Engineer: An arginine juts from a helix of our target, a cell wall-binding protein from Alphaproteobacteria, offering both a charge and a long flank to pack against.

The target sequence: MSLRDRYEAAVRGLTDRVAALRCAGLPPEAIARTVHAERRRLALLYKSLTPEPYRSRIAARTIRVYGNPQGPSIAFLRAQGKTWEAIIEGATRPGPPVGLDAEER

The starting binder, a nanobody: QVQLVESGGGVVQPGRSLRLSCAASGFISNVLFDGWYRQAPGKQRELVASILTAEGFKNYADSVKGRFTISRDNSKNTMYLQMNSLKPEDTAVYYCATLTINYSGPGDKLHWGQGTQVTVSS

Structure prediction before any mutation:
């Protein structure tokens, strides 16, 4: 299983976590903050395991796009007009980490 | 195995305060949030207050905002619910709950205490 496949499987697990949080009765803001933080953690971990030169290239692009190496913040997404539900959807959507487009591997 | 034990319930007059405690015993790790639920006779259990572990972000039901405060003392593995300005409609069995994460796969699990009675009457 490739590094990307392991990352995408972990991201799919966030959908189950959202379901558990909804069943527990948490409001959308709390759910969004939780799974967004998890997605950023997973993205940073995946980048740390990516070999050079790809790791440096990804880090530079992430900073260029979001102004920080960790990817979009809650504040950034809210400033773009994202609802809490849109943030949840974005955090759980399958795909590469922020700054790792499909062409990177 | 996780055991949650509530304490601090009782009978009080309207307008008074109570502080509920929830002590956790056994091996608790990977906590996603702690919360307090309540169930009045003939009603469904409802989430009253919660606190997220990662950010300490707190949420309250509209009916208790401004009157109830959730907090946690990590050194004692205990969470609290401070209930001020109590009303007869706050009468219920109060349960603490903890959601734990399974990072190795599916199976996030919600753990419940046995409950403590709070009665607000004159």
């Amino acid at each position: 299983m490739s590094l990307r496949d392991r990352y995408e499987a972990a991201v799919r697990g966030l959908t189950d976590r959202v379901a558990a949080l909804r069943c527990a009765g948490l409001p959308p803001e709390a759910i969004a903050r939780t799974v967004h933080a998890e997605r950023r953690r997973l993205a940073l971990l995946y980048k740390s395991l990516t070999p050079e030169p790809y790791r440096s290239r990804i880090a530079a692009r992430t900073i260029r796009v979001y102004g920080n190496p960790q990817g979009p913040s809650i504040a950034f997404l809210r400033a773009q007009g994202k609802t809490w539900e849109a943030i949840i959807e974005g955090a759980t959507r399958p795909g590469p980490p922020v700054g790792l487009d499909a062409e990177e591997r | 195995q996780v055991q949650l034990v509530e304490s601090g319930g009782g009978v009080v007059q309207p307008g008074r305060s109570l502080r509920l405690s929830c002590a956790a015993s056994g091996f608790i790790s990977n906590v996603l949030f702690d919360g307090w639920y309540r169930q009045a006779p003939g009603k469904q259990r409802e989430l009253v207050a919660s606190i997220l572990t990662a950010e300490g972000f707190k949420n309250y039901a509209d009916s208790v905002k401004g009157r109830f405060t959730i907090s946690r003392d990590n050194s004692k593995n205990t969470m609290y619910l401070q209930m001020n300005s109590l009303k007869p409609e706050d009468t219920a069995v109060y349960y603490c709950a903890t959601l734990t994460i399974n990072y190795s796969g599916p199976g996030d699990k919600l753990h419940w205490g046995q409950g403590t009675q709070v009665t607000v009457s004159s």

Analyst: Every structure and binding verdict here comes from prediction, not measurement. Numbering is sequential along each chain, with no antibody scheme. Each trial edits the best binder so far, the parent sequence, and is compared with it.

Engineer: Briefly, F57I+Y103R and binding?

Analyst: Predicted to impair it. Binder Phe57 lies against target Glu29, Ala30 and Arg33, while binder Tyr103 hydrogen-bonds to target Glu38. The variant has no reliable pose, and neither edit can be blamed alone.

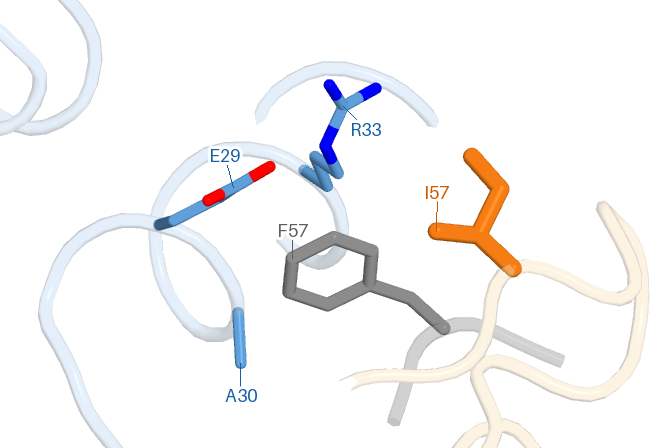
F57I beside target Glu29, Ala30 and Arg33, with the old side chain gray, the new one orange and target residues blue. The close-ups each come from a single predicted structure, whose polar contacts are dashed; the discussion ignores those that don't recur across predictions.

Engineer: Does F33L+E55G bind more tightly than the parent sequence?

Analyst: No, less tightly, by prediction. Binder Phe33 nestles against target Leu21, Ala24 and Leu26, and binder Glu55 forms a salt bridge with target Arg33. Leucine is smaller and glycine cannot bridge, but the variant's placement is too uncertain to confirm either cause.

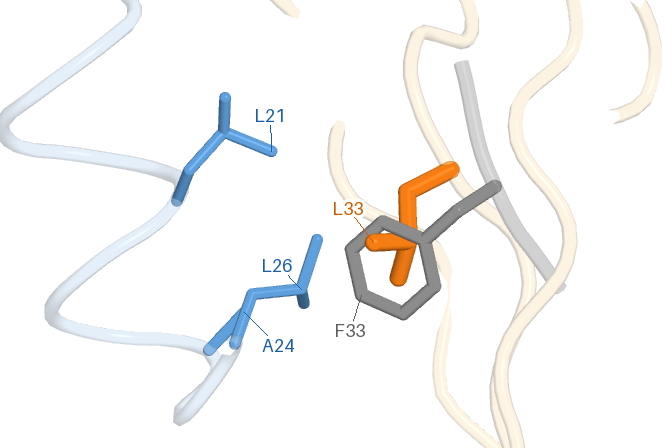
F33L beside target Leu21, Ala24 and Leu26.

Engineer: Would L52I be a gain or a loss?

Analyst: A predicted gain, so it enters the parent sequence. In CDR2, leucine touches target Ala30, whereas isoleucine also reaches Thr34. Branching nearer the backbone may fit the helix better in this pose.

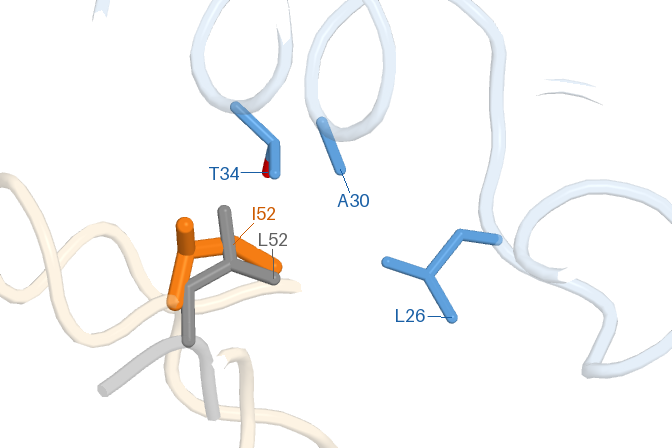
L52I beside target Leu26, Ala30 and Thr34.

Engineer: Is F33M+F57W a weaker or stronger partner?

Analyst: Weaker, it appears from the prediction. Flexible methionine replaces a contacting ring in CDR1, and bulkier tryptophan replaces one in CDR2. No dependable pose emerges to explain the loss.

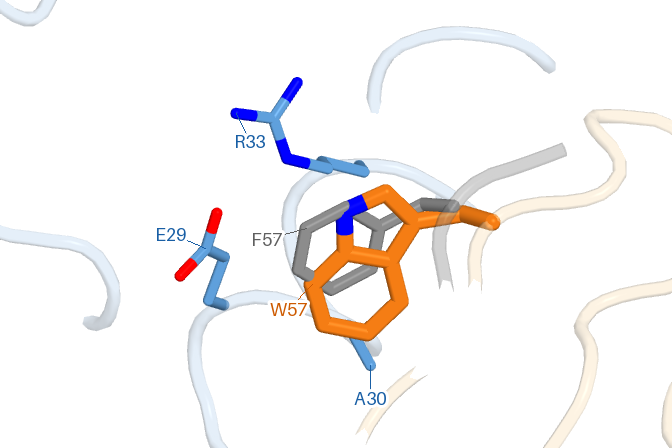
F57W beside target Glu29, Ala30 and Arg33.

Engineer: In your view, is N30D+F33L+E55F a gain or a loss?

Analyst: Seemingly a gain, as modelled, and all three edits carry forward. Binder position 30 makes no lasting contact either way, and Leu33 keeps only target Leu26. Binder position 55 trades its salt bridge with target Arg33 for packing against Ala37 and Glu38.

The pose also moves. Binder Phe57 leaves target Glu29 for Thr34 and Ala37, and binder Asn59 picks up target Ala30. Binder Ile52 and Tyr103 lose target Ala30 and Arg41, respectively. Rings lying along the helix may be the benefit, though no edit is isolated.

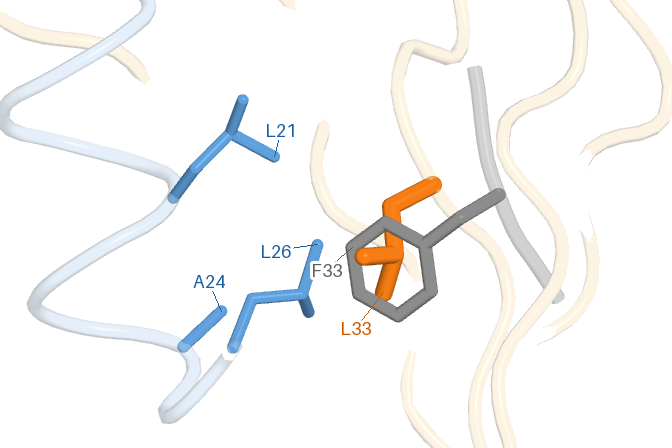
F33L beside target Leu21, Ala24 and Leu26.

Engineer: How would F57L change the interaction?

Analyst: It would weaken it greatly, the prediction says. Binder Phe57 spans target Arg33, Thr34 and Ala37, and the leucine variant cannot be placed with confidence. Being hydrophobic is apparently not enough here.

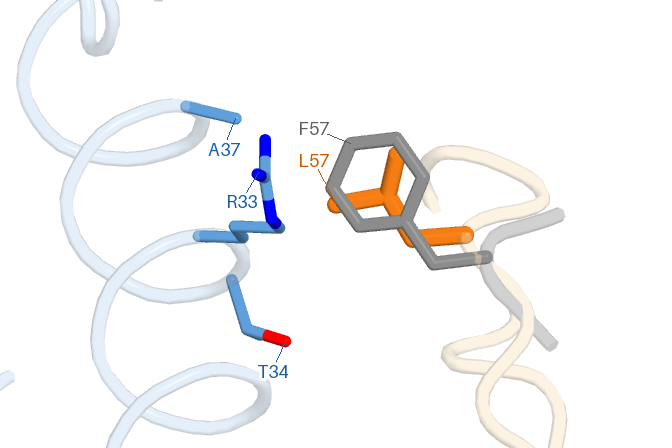
F57L beside target Arg33, Thr34 and Ala37.

Engineer: Briefly, A54R+D108F and binding?

Analyst: Predicted to improve it, and both edits stay. Where alanine has no stable contact, binder Arg54 forms a salt bridge with target Glu38 and leans on Arg41, despite the nearby positive charges of Arg17 and Arg41. In CDR3, position 108 gives up a salt bridge with target Arg17, keeps Ala20 and adds Ala19 and Cys23. Such small side chains plausibly let a ring lie close, but either edit could drive the gain.

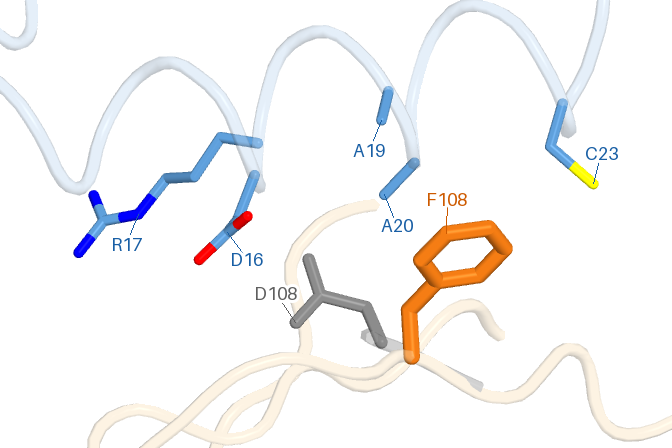
D108F beside target Asp16, Arg17, Ala19, Ala20 and Cys23.

Engineer: Does F57I+G107R bind more tightly?

Analyst: No, less tightly, as computed. Binder Ile57 only grazes target Arg33 and Thr34, losing Ala37, and binder Ile101 loses target Arg17. Binder Arg107 adds a salt bridge to target Asp16, which seemingly cannot repay the lost packing.

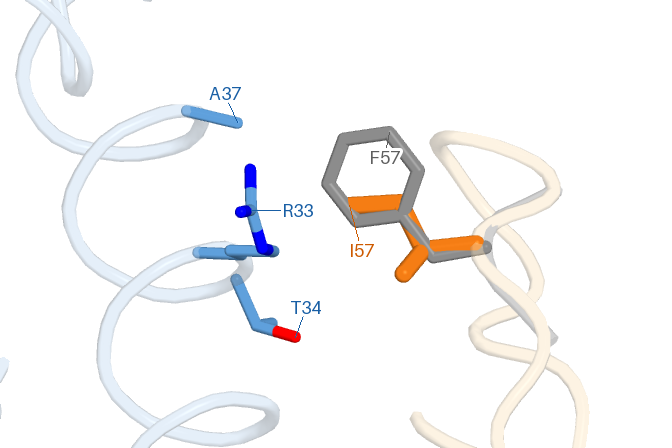
F57I beside target Arg33, Thr34 and Ala37.

Engineer: Would F55D be a gain or a loss?

Analyst: A predicted loss. The binder's ring rests on target Ala37 and Glu38, whereas aspartate merely brushes Ala37 and Arg41. It probably offers too little surface, and its charge may sit poorly near Glu38.

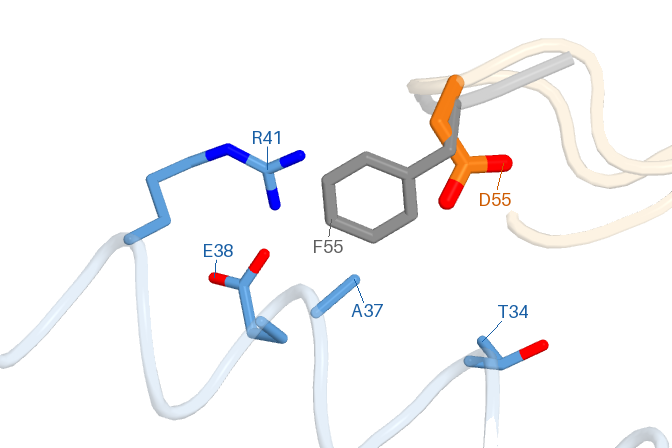
F55D beside target Thr34, Ala37, Glu38 and Arg41.

Engineer: Is I101F+Y103P a weaker or stronger partner?

Analyst: Apparently neither, by prediction, so the parent sequence stands. Both original CDR3 residues touch target Arg17. Binder Phe101 keeps that and adds target Asp16, while binder Pro103 loses steady contact. The changes may cancel.

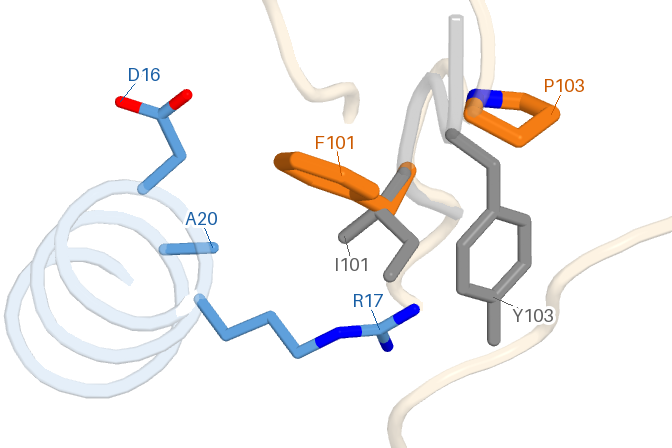
I101F+Y103P beside target Asp16, Arg17 and Ala20.

Engineer: Do you see L32W+R54Y+F108Y as a gain or a loss?

Analyst: Seemingly a loss, as modelled. Binder Trp32 retains target Arg17 and Leu21 and adds a hydrogen bond to Glu38. Binder Tyr108 packs as phenylalanine does, and Gly107's backbone gains a hydrogen bond to target Asp16. Binder Tyr54 keeps target Arg41 but forfeits the Glu38 salt bridge, which may outweigh those additions.

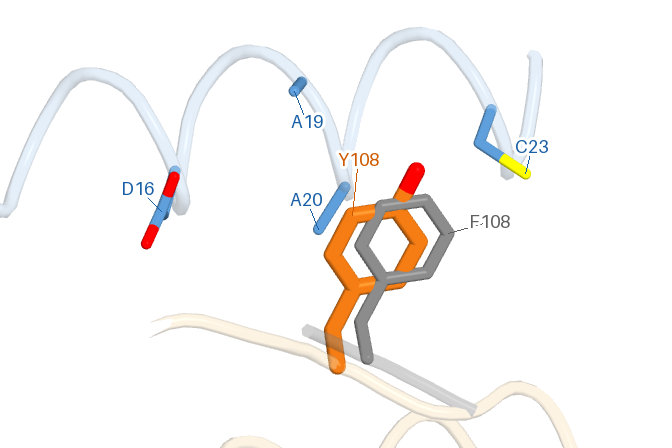
F108Y beside target Asp16, Ala19, Ala20 and Cys23.

Engineer: How would F55N+L99V+I101Y change the interaction?

Analyst: It is expected to weaken it sharply. Binder Phe55 packs against target Ala37 and Glu38, and binder Leu99 and Ile101 against target Ala20 and Arg17, respectively. Their replacements only skim the target: asparagine at Thr34, valine at Ala20 and Ala24, tyrosine at Asp16. Loosening CDR2 and CDR3 together probably explains the large drop.

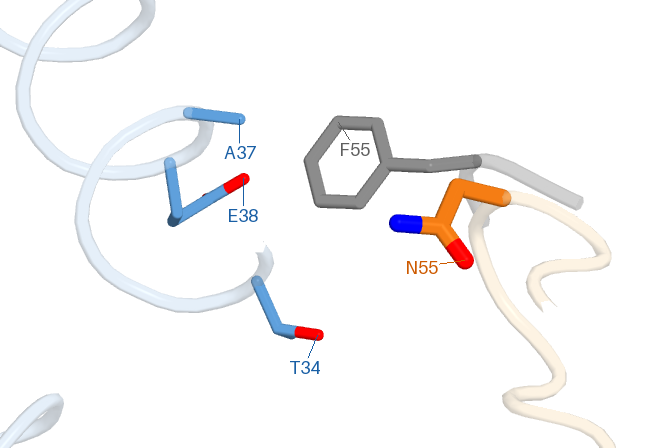
F55N beside target Thr34, Ala37 and Glu38.

Engineer: Briefly, N59H and binding?

Analyst: Essentially no predicted effect, so it isn't kept. This CDR2 position holds target Pro27 and swaps Ala30 for Leu26, apparently an even trade.

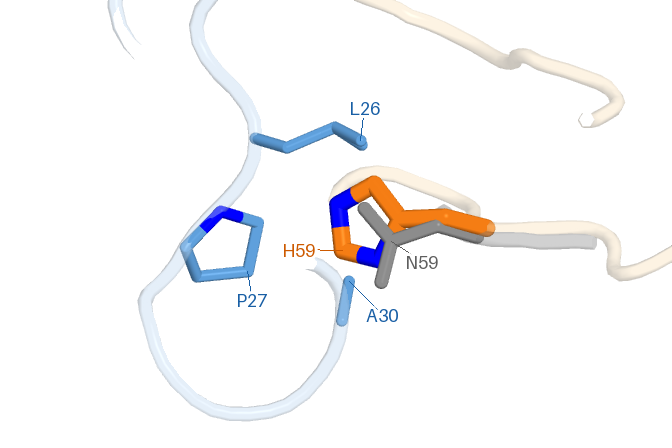
N59H beside target Leu26, Pro27 and Ala30.

Engineer: Does R54S+L99Y+P106L bind more tightly?

Analyst: No, far less tightly, by prediction. Binder Ser54 hardly reaches target Glu38 and Arg41, so the salt bridge goes. Binder position 99 moves from target Ala20 to Cys23 and Ala24, and binder Leu33 gains target Ala24. Either residue at binder position 106 just grazes target Asp16. The lost bridge and relocated packing are plausible causes.

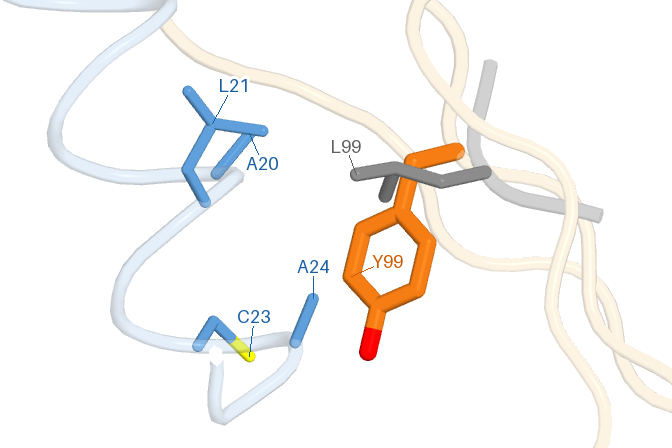
L99Y beside target Ala20, Leu21, Cys23 and Ala24.

Engineer: Would R54E+F55H be a gain or a loss?

Analyst: A computed loss. Binder Glu54 pairs with target Arg17 but puts a negative charge near Glu38, the position's former partner. Binder His55 preserves the ring's contacts and adds a hydrogen bond to target Glu38. That makes the charge reversal the likelier cause, without proving it.

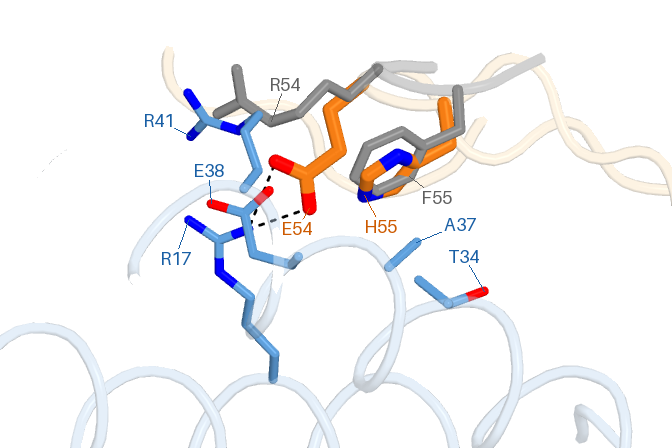
R54E+F55H beside target Arg17, Thr34, Ala37, Glu38 and Arg41.

Engineer: Is S50K+G105T a weaker or stronger partner?

Analyst: Much weaker, the prediction suggests. Binder Ser50 and Gly105 scarcely touch target Leu26 and Asp16, respectively. A long, charged lysine might crowd that leucine, but without a trustworthy pose this is conjecture.

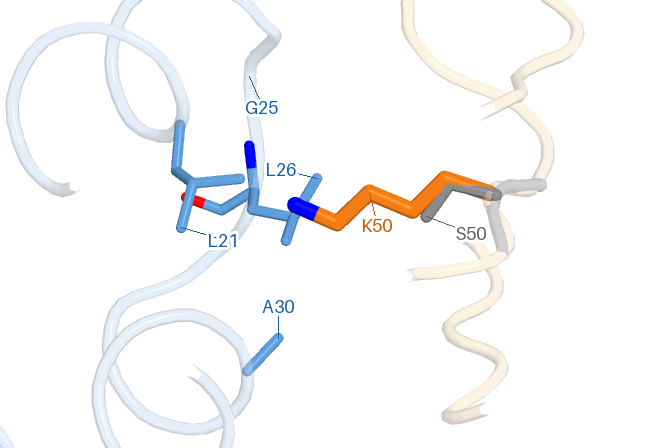
S50K, laid onto the parent sequence's pose, beside target Leu21, Gly25, Leu26 and Ala30.

Engineer: In your view, is I52L+L99I+P106R a gain or a loss?

Analyst: Seemingly a loss, as computed. Binder Leu52 still meets target Thr34, while binder position 99 slips from target Ala20 to Ala24. Binder Arg106 turns a faint touch on target Asp16 into a salt bridge, and binder Leu110 gains target Cys23. Leaving Ala20 may matter, but the contacts don't settle it.

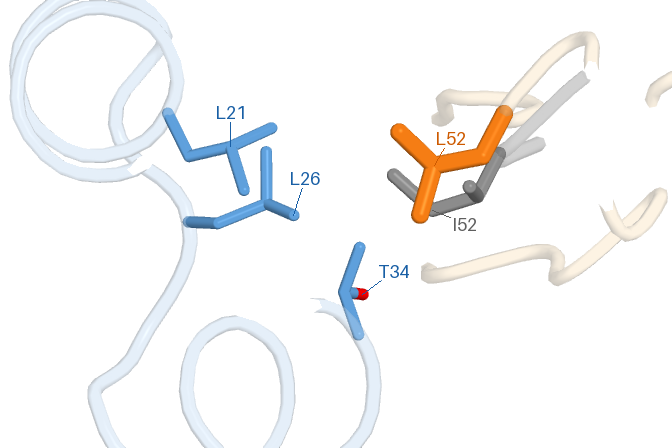
I52L beside target Leu21, Leu26 and Thr34.

Engineer: Which design comes out best overall?

Analyst: The one carrying N30D+F33L+L52I+A54R+E55F+D108F. It has a confidently modelled interface and is predicted to bind far better than the start.

Its sequence: QVQLVESGGGVVQPGRSLRLSCAASGFISDVLLDGWYRQAPGKQRELVASIITRFGFKNYADSVKGRFTISRDNSKNTMYLQMNSLKPEDTAVYYCATLTINYSGPGFKLHWGQGTQVTVSS

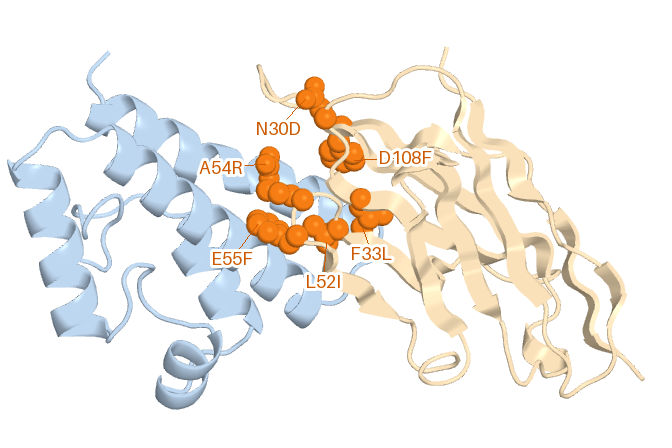
The whole final complex, with the target pale blue, the binder pale orange and side chains that differ from the start as orange spheres.

Engineer: What does this target want from a binder?

Analyst: The predictions favor hydrophobic packing along its helices, plus a well-placed charge. In CDR2, that means Phe57 over target Arg33, Thr34 and Ala37, and Phe55 over target Ala37 and Glu38. Single edits support both rings, and also binder Ile52 against target Thr34, though in the earlier pose. Binder Arg54 supplies the charge, pairing with target Glu38, while binder Leu99 and Phe108 cover the patch around target Ala20. The evidence for those three comes only from combined edits.

The rest of the interface has binder Leu32, Ile101 and Tyr103 against target Arg17, and binder Leu33, Leu47 and Asn59 along the target loop from Gly25 to Pro27. Framework Tyr37 hydrogen-bonds to the backbone of target Ala24.

The predictions disfavor aliphatic replacements at binder position 57 and small polar ones at 55. Every variant replacing binder Arg54 or Leu99 also fares worse, as does enlarging positions 50 and 105 together. Finally, they favor preserving existing contacts over adding polar ones, since no variant gaining a salt bridge or hydrogen bond to target Asp16 comes out ahead.